# Exploring antibody substitutions against a GIY-YIG domain protein

The target is a GIY-YIG domain-containing protein from Bacilli: MIAMNPLIREKLLLLPELPGCYLMEDLSGNVISVGKAKRLKRRVHSYFTGMHHPKTAKLVSEISNFTFIVTSSNVDALILEMHLIKRYRPKFNRLLKDDISSHPD

The starting antibody Fv, with heavy (HC) and light (LC) chains each numbered sequentially: VH: EVQLVESGGGLVQPGGSLRLSCAASGFKFSFYKMNWVRQAPGKGLEWVSYINQSGNIIYYADSVKGRFTISRDNAKNSLYLQMNSLRAEDTAVYYCARGGLNMIGIGNDKLFAYWGQGTLVTVSS VL: DIVMTQSPLSLPVTPGEPASISCRSSQSFNKGGRRIDPDWYLQKPGQSPQLLIYLSPFRVSGVPDRFSGSGSGTDFTLKISRVEAEDVGVYYCMQDNLPKTFGQGTRLEIK

The predicted pose of the binder on its target:
């Protein structure tokens, strides 16, 4: 179980069950992972609960903040995710690309 | 509603010091990265400084490095800019800003970029 | 620092006609290999700047679809398909890597 800092706990309460993208940040402020979700609340909460595959657990251990962007559709979320990955080139998107299918919405 | 209100501007002589404040309301201030941006009279926008949510990551424009210090007090919902060794070229309206992707907070466009109304700093002998 | 160069600096336009503002960056990526996709701001007379386009080409909610951002590499464009009186102001492109930098601004005016 990963200890959750108070900032993340409070921000998790604001997440809607709507499509969009989320950006995970490390302590240094780098965007280390970008993802999309059909339901932002369920998807982002899942990072901070339960057991994870070792590569995902490594990501979770480095998260100190996150941001999310609601989109009007799942298609828009997919498009935005592609742009955000190209923009930030997140460390864990490169390292976890084969594991993306293990976290379905 | 989101509000950012800058204060502390005024007339100061070259070499002097001034402390700007930005009072935030209508949102969870501690969730957001913050910036100072300035605009000299009749001129364009110039980014000045950035501070992350916890205040442990800070950046400055080269033009102000070593003279200006950004800080925040999350308990008071306030952002600060301590300006020392002021020069004539520092004369500008100073904006407190929440915005951009490095400045994106939580949620939709209501959580995107918001700028205060600015406070004028005049450095003149 | 990444220099952002806008052209034109002054843009008089007849209402109803298109407008195009160019922004060119001095490099495609910063030291961290991050792609430069500029944000676009509008500063209306007497107002604080407002964000129109982020991560080119994304519009902020509520921004009319006559505004569009495009470009890649070092060359980026903001287009307004049909200029209206409310579009008057100074447009800035901004690259959001640290240290952040703005273009010089393009003053859009109605003829």
């Amino acid at each position: 179980m990963i200890a959750m800092n108070p900032l993340i706990r409070e921000k998790l309460l604001l997440l809607p069950e709507l499509p969009g993208c989320y950006l995970m940040e490390d302590l240094s402020g780098n965007v280390i992972s970008v993802g999309k979700a059909k339901r932002l609340k369920r998807r982002v909460h899942s990072y901070f609960t339960g057991m994870h595959h070792p590569k995902t657990a490594k990501l979770v251990s480095e998260i100190s903040n996150f941001t999310f962007i609601v989109t009007s559709s799942n298609v828009d979320a997919l498009i935005l995710e592609m742009h955000l990955i190209k923009r930030y080139r997140p460390k864990f998107n490169r390292l976890l690309k084969d594991d993306i299918s293990s976290h379905p919405d | 509603e989101v509000q950012l209100v800058e204060s502390g501007g005024g007339l100061v002589q070259p070499g002097g010091s001034l402390r700007l404040s930005c009072a935030a309301s209508g949102f969870k201030f501690s969730f957001y990265k913050m910036n100072w941006v300035r605009q000299a009279p009749g001129k364009g926008l110039e980014w000045v400084s950035y501070i992350n949510q916890s205040g442990n990551i800070i950046y400055y424009a080269d033009s102000v490095k070593g003279r200006f210090t950004i800080s925040r007090d999350n308990a008071k919902n306030s952002l600060y800019l301590q300006m020392n060794s002021l020069r004539a070229e520092d004369t500008a309206v100073y904006y407190c800003a929440r915005g951009g992707l490095n400045m994106i907070g939580i949620g939709n466009d209501k959580l995107f970029a918001y700028w205060g109304q600015g406070t004028l700093v005049t450095v003149s002998s | 620092d990444i220099v952002m160069t806008q052209s034109p600096l002054s843009l008089p336009v007849t209402p109803g006609e298109p407008a195009s503002i160019s922004c060119r960056s001095s490099q495609s990526f910063n030291k961290g290999g991050r792609r430069i996709d500029p944000d676009w701001y509008l500063q209306k007379p007497g107002q604080s700047p407002q964000l129109l386009i982020y991560l080119s080409p994304f519009r902020v909610s509520g921004v009319p679809d006559r505004f569009s951002g495009s470009g890649s590499g070092t060359d980026f464009t903001l287009k307004i398909s049909r200029v209206e009186a409310e579009d008057v102001g100074v447009y800035y492109c901004m690259q959001d890597n640290l240290p952040k930098t703005f273009g010089q601004g393009t003053r859009l005016e109605i003829k």

All structures and changes in binding described here are a computer model's predictions, not measurements.

## Tyrosine in place of HC Phe31, tryptophan in place of HC Leu101

What happens with tyrosine in place of HC Phe31 and tryptophan in place of HC Leu101? The candidate ranks worse than the start. HC Phe31, in CDR-H1, rests against target helix residues Leu7, Glu10, Lys11 and Leu14, while HC Leu101, in CDR-H3, grazes target Leu23, Ile69, Leu84 and Tyr88. Extra bulk may fit poorly, but no reliable complex emerges to implicate either substitution.

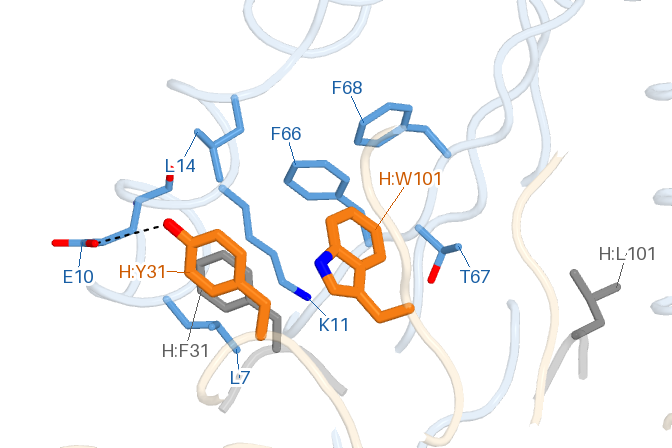
Tyrosine in place of HC Phe31 and tryptophan in place of HC Leu101, old side chains gray and new orange, with target residues including Leu7, Lys11 and Phe68 in blue. The close-ups each come from a single predicted structure, whose polar contacts are dashed; the discussion ignores those that don't recur across predictions.

## Glutamate in place of LC Arg35

How does a charge reversal, glutamate in place of LC Arg35, fare? It is expected to give a weaker binder than the start. The CDR-L1 arginine sits near the similarly charged target Lys86 and shares a backbone hydrogen bond with target Arg87. Charge alone would favor glutamate, yet the model cannot place this candidate confidently, leaving the loss unexplained.

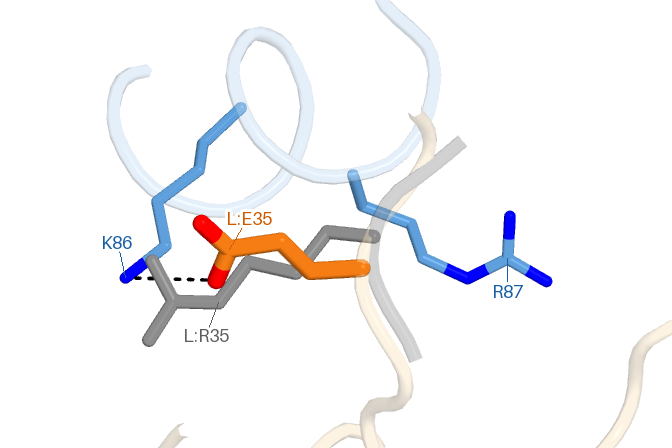
Glutamate in place of LC Arg35, with target Lys86 and Arg87.

## Glycine in place of HC Phe31

What does glycine in place of HC Phe31 do? The candidate ranks worse, so the start remains the running best. Its binding geometry is uncertain, but losing the ring probably uncovers the greasy patch around target Leu7 and Leu14.

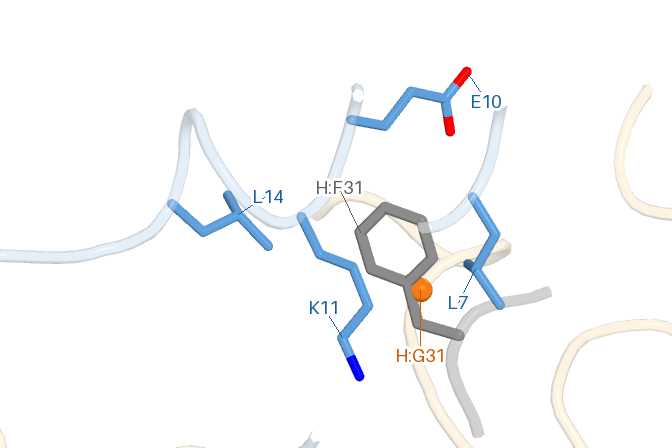
Glycine in place of HC Phe31, with target Leu7, Glu10, Lys11 and Leu14.

## Glycine in place of LC Ser56, lysine in place of LC Asn97

What follows from glycine in place of LC Ser56 and lysine in place of LC Asn97? A weaker binder is expected, and neither is kept. The CDR-L2 serine only brushes target His83, while the CDR-L3 asparagine hydrogen-bonds to target Arg87. Lysine might repel that arginine, though there is no dependable structure and the two effects are not separated.

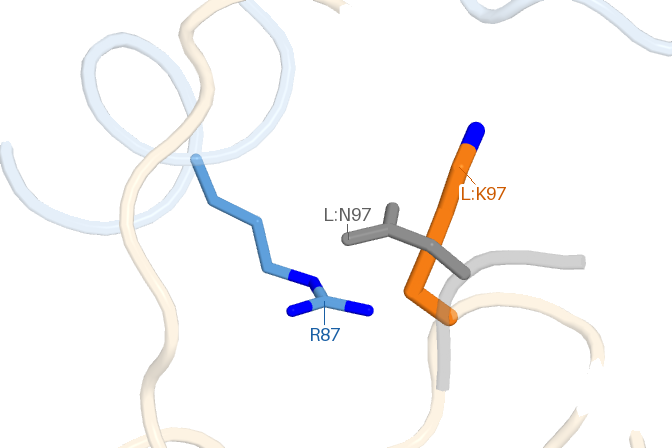
Lysine in place of LC Asn97, with target Arg87.

## Glycine in place of LC Arg34, glutamate in place of LC Arg35

What if glycine in place of LC Arg34 accompanies glutamate in place of LC Arg35? This candidate ranks better and becomes the running best. LC Arg34 lies against target Tyr88 but brings positive charge near target Arg87, whereas glycine merely skims target Lys86, Arg87 and Arg89. LC Glu35 now rests on target Lys86, their backbones hydrogen-bonded, and LC Asn30 gains a hydrogen bond to the backbone of target Arg87.

Since glutamate alone ranks worse, glycine makes the difference in this pairing, perhaps by easing repulsion and letting the loop settle.

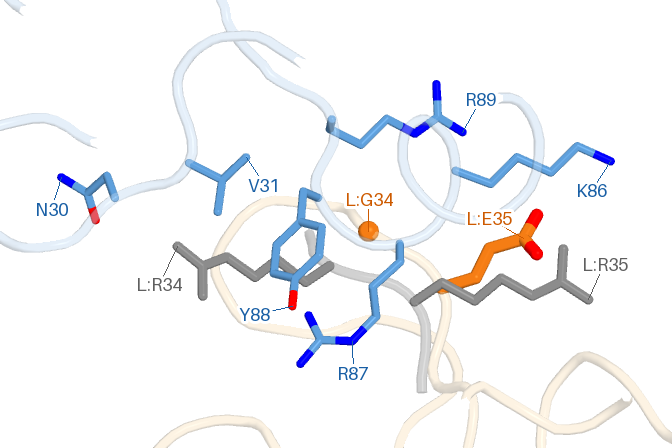
Glycine in place of LC Arg34 and glutamate in place of LC Arg35, with target Lys86, Arg87, Tyr88 and Arg89.

## Tyrosine in place of HC Phe31, lysine in place of LC Asn97

How do tyrosine in place of HC Phe31 and lysine in place of LC Asn97 combine? They rank far worse than the running best. Beforehand, the phenylalanine still covers the helix around target Lys11, and the asparagine only lightly meets target Arg87. A buried hydroxyl or added positive charge could be responsible, but the new complex is too uncertain to tell.

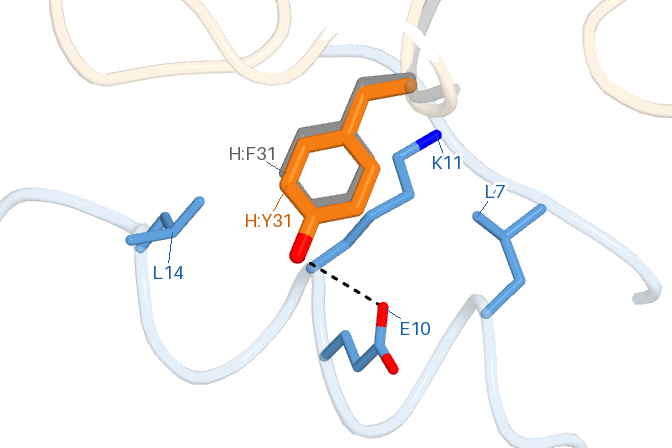
Tyrosine in place of HC Phe31, with target Leu7, Glu10, Lys11 and Leu14.

## Phenylalanine in place of HC Gly105

Does phenylalanine in place of HC Gly105 matter? The candidate ranks about the same and is set aside. The ring turns a glancing CDR-H3 contact with target Val70 into closer packing, and LC Leu55 gains contact with target Arg87. More contact need not mean stronger predicted binding.

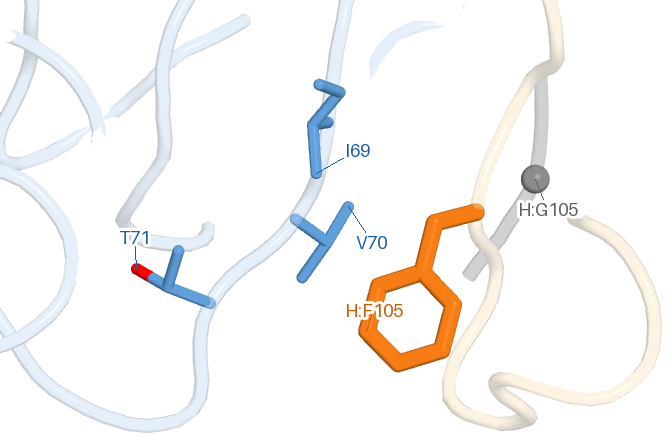
Phenylalanine in place of HC Gly105, with target Ile69, Val70 and Thr71.

## Glutamate in place of LC Asp37, histidine in place of LC Phe58

What comes of glutamate in place of LC Asp37 and histidine in place of LC Phe58? The result is expected to be a weaker binder than the running best. Where aspartate hardly reaches target His83 and Arg87, glutamate hydrogen-bonds with both, and LC Leu55 also meets target Arg87. However, LC Phe58 covers target Ile79, Leu80 and His83, and the more polar histidine loses the isoleucine. That loss may outweigh the new bonds, although neither substitution is tested alone.

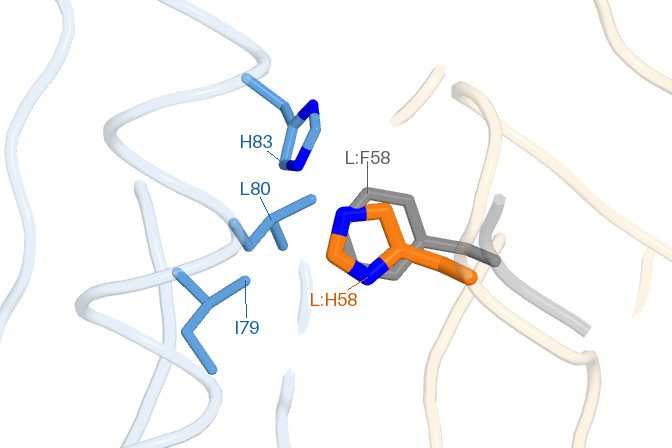
Histidine in place of LC Phe58, with target Ile79, Leu80 and His83.

## Valine in place of HC Ile106

Where does valine in place of HC Ile106 rank? It is roughly level with the running best, which stays. Both side chains only graze target Val70, so trimming a carbon plausibly costs little. New contacts elsewhere, including HC Met103 against target Phe68, bring no evident benefit.

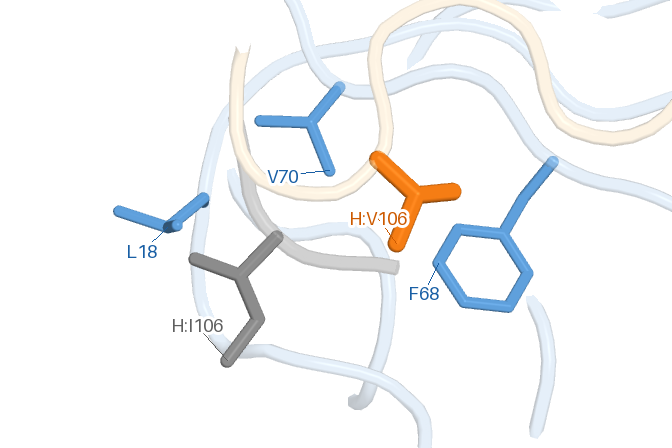
Valine in place of HC Ile106, with target Leu18, Phe68 and Val70.

## Glycine in place of LC Asn30, arginine in place of LC Gly34

What about glycine in place of LC Asn30 with arginine in place of LC Gly34? A far weaker binder is expected. The pair removes the side chain that bonds to the backbone of target Arg87 and returns positive charge to a basic patch. Either could hurt, and no trustworthy structure distinguishes them.

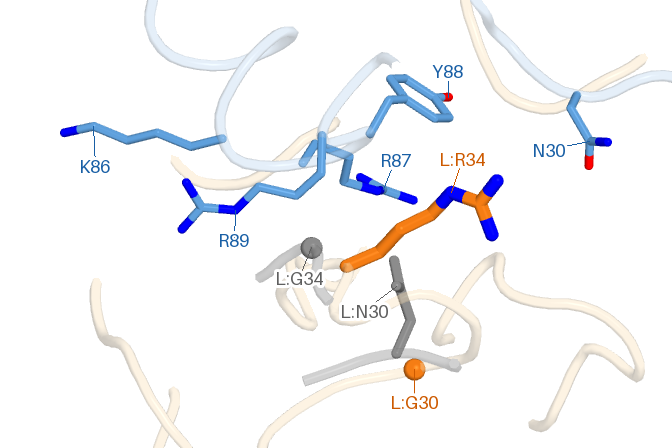
Glycine in place of LC Asn30 and arginine in place of LC Gly34, with target Lys86 through Arg89.

## Proline in place of LC Gly34

How does uncharged proline in place of LC Gly34 compare? It ranks far worse than the running best and cannot be positioned reliably. Glycine makes little contact with target Lys86, Arg87 and Arg89, so its value may lie in its smallness or in backbone shapes that proline cannot adopt.

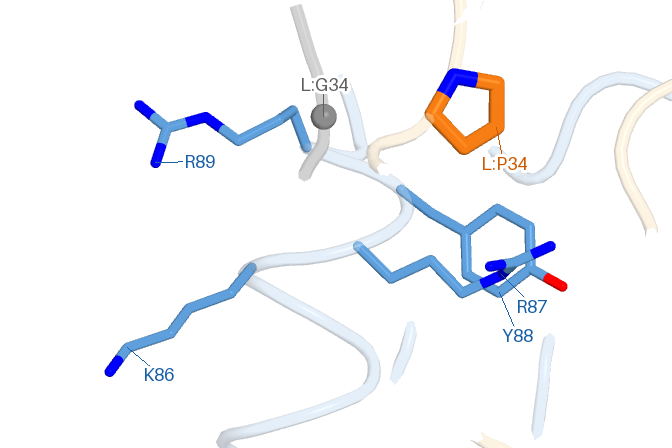
Proline in place of LC Gly34, with target Lys86 through Arg89.

## Asparagine in place of LC Gly32, methionine in place of LC Leu55

What is the effect of asparagine in place of LC Gly32 and methionine in place of LC Leu55? The candidate ranks better, and both carry forward. The glycine brushes target Arg89, and asparagine adds only a faint contact with target Tyr88. In CDR-L2, leucine rests on target Leu84, while the longer, flexible methionine spans target His83, Leu84 and Arg87. That broader packing is a plausible explanation, but the gain belongs to the pair.

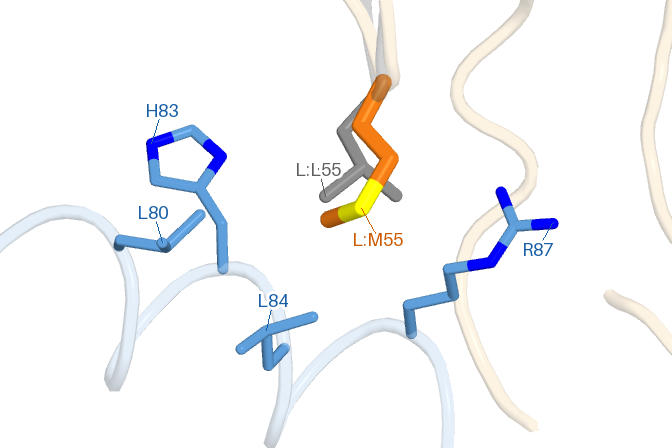
Methionine in place of LC Leu55, with target Leu80, His83, Leu84 and Arg87.

## Isoleucine in place of HC Gly105, glutamine in place of LC Gly34

How does the design respond to isoleucine in place of HC Gly105 and glutamine in place of LC Gly34? It ranks far worse than the running best, with no convincing bound arrangement. The HC glycine lies lightly against target Phe68 and Val70, and the LC glycine borders the target's basic patch. Earlier tolerance of phenylalanine at HC position 105 casts suspicion on glutamine, without clearing isoleucine.

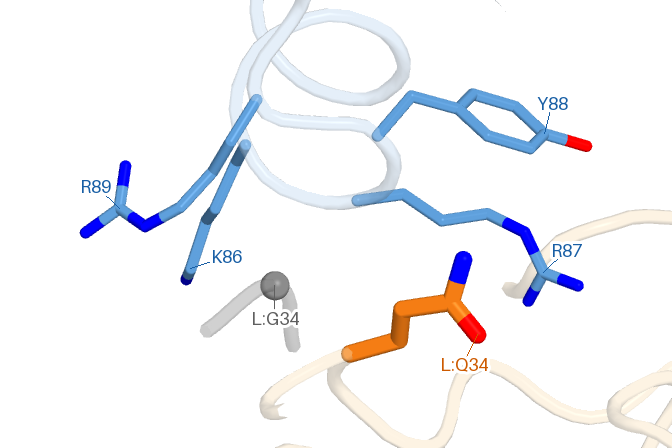
Glutamine in place of LC Gly34, with target Lys86 through Arg89.

## Glutamate in place of HC Gln53

What changes with glutamate in place of HC Gln53? This candidate is expected to be a far stronger binder and becomes the running best. The CDR-H2 glutamine hydrogen-bonds to target Asn65. Similarly shaped glutamate keeps that bond, lies against target Leu7 and forms a salt bridge with target Lys11. These gains apparently outweigh the nearby negative charge of target Glu25.

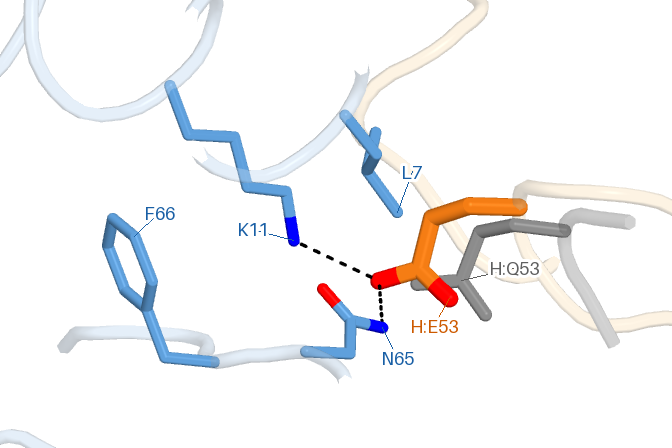
Glutamate in place of HC Gln53, with target Leu7, Lys11, Asn65 and Phe66.

## What the target wants from a binder

The overall best carries HC Glu53 and LC Asn32, Gly34, Glu35 and Met55. It ranks far better than the start, and its interface is confidently predicted.

Its sequence: VH: EVQLVESGGGLVQPGGSLRLSCAASGFKFSFYKMNWVRQAPGKGLEWVSYINESGNIIYYADSVKGRFTISRDNAKNSLYLQMNSLRAEDTAVYYCARGGLNMIGIGNDKLFAYWGQGTLVTVSS VL: DIVMTQSPLSLPVTPGEPASISCRSSQSFNKNGGEIDPDWYLQKPGQSPQLLIYMSPFRVSGVPDRFSGSGSGTDFTLKISRVEAEDVGVYYCMQDNLPKTFGQGTRLEIK

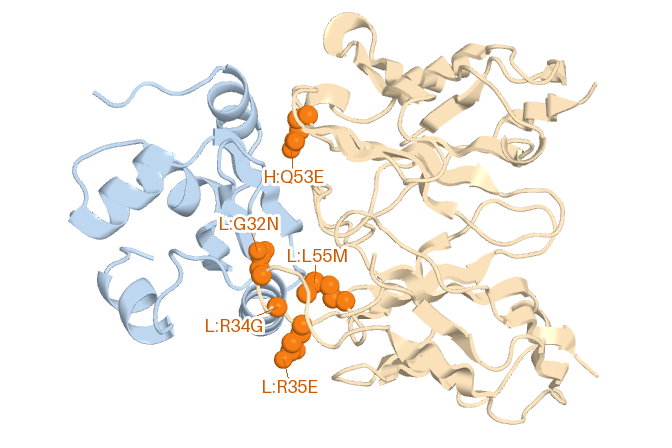
The final complex, target pale blue and binder pale orange, with side chains that differ from the start as orange spheres.

On the HC, the predictions favor phenylalanine at position 31 against the helix bearing target Leu7 and Leu14, with complementary charges nearby: HC Glu53 for target Lys11 and HC Lys33 for target Glu25. Hydrophobic HC Leu101, Ile104 and Phe112 cover the strand at target Phe68 and Ile69.

On the LC, they favor hydrophobic Met55 and Phe58 along the helix from target Ile79 to Arg87, and flexible LC Gly34 paired with LC Glu35 beside the basic patch. Polar partners surround target Arg87, with hydrogen bonds from LC Asn30 and Asp37 and a salt bridge from LC Asp96.

The predictions disfavor glycine at HC position 31 and proline at LC position 34. Paired substitutions also caution against tyrosine at HC position 31, arginine or glutamine at LC position 34, histidine at LC position 58 and lysine at LC position 97. Extra packing on target Val70 offers no clear advantage.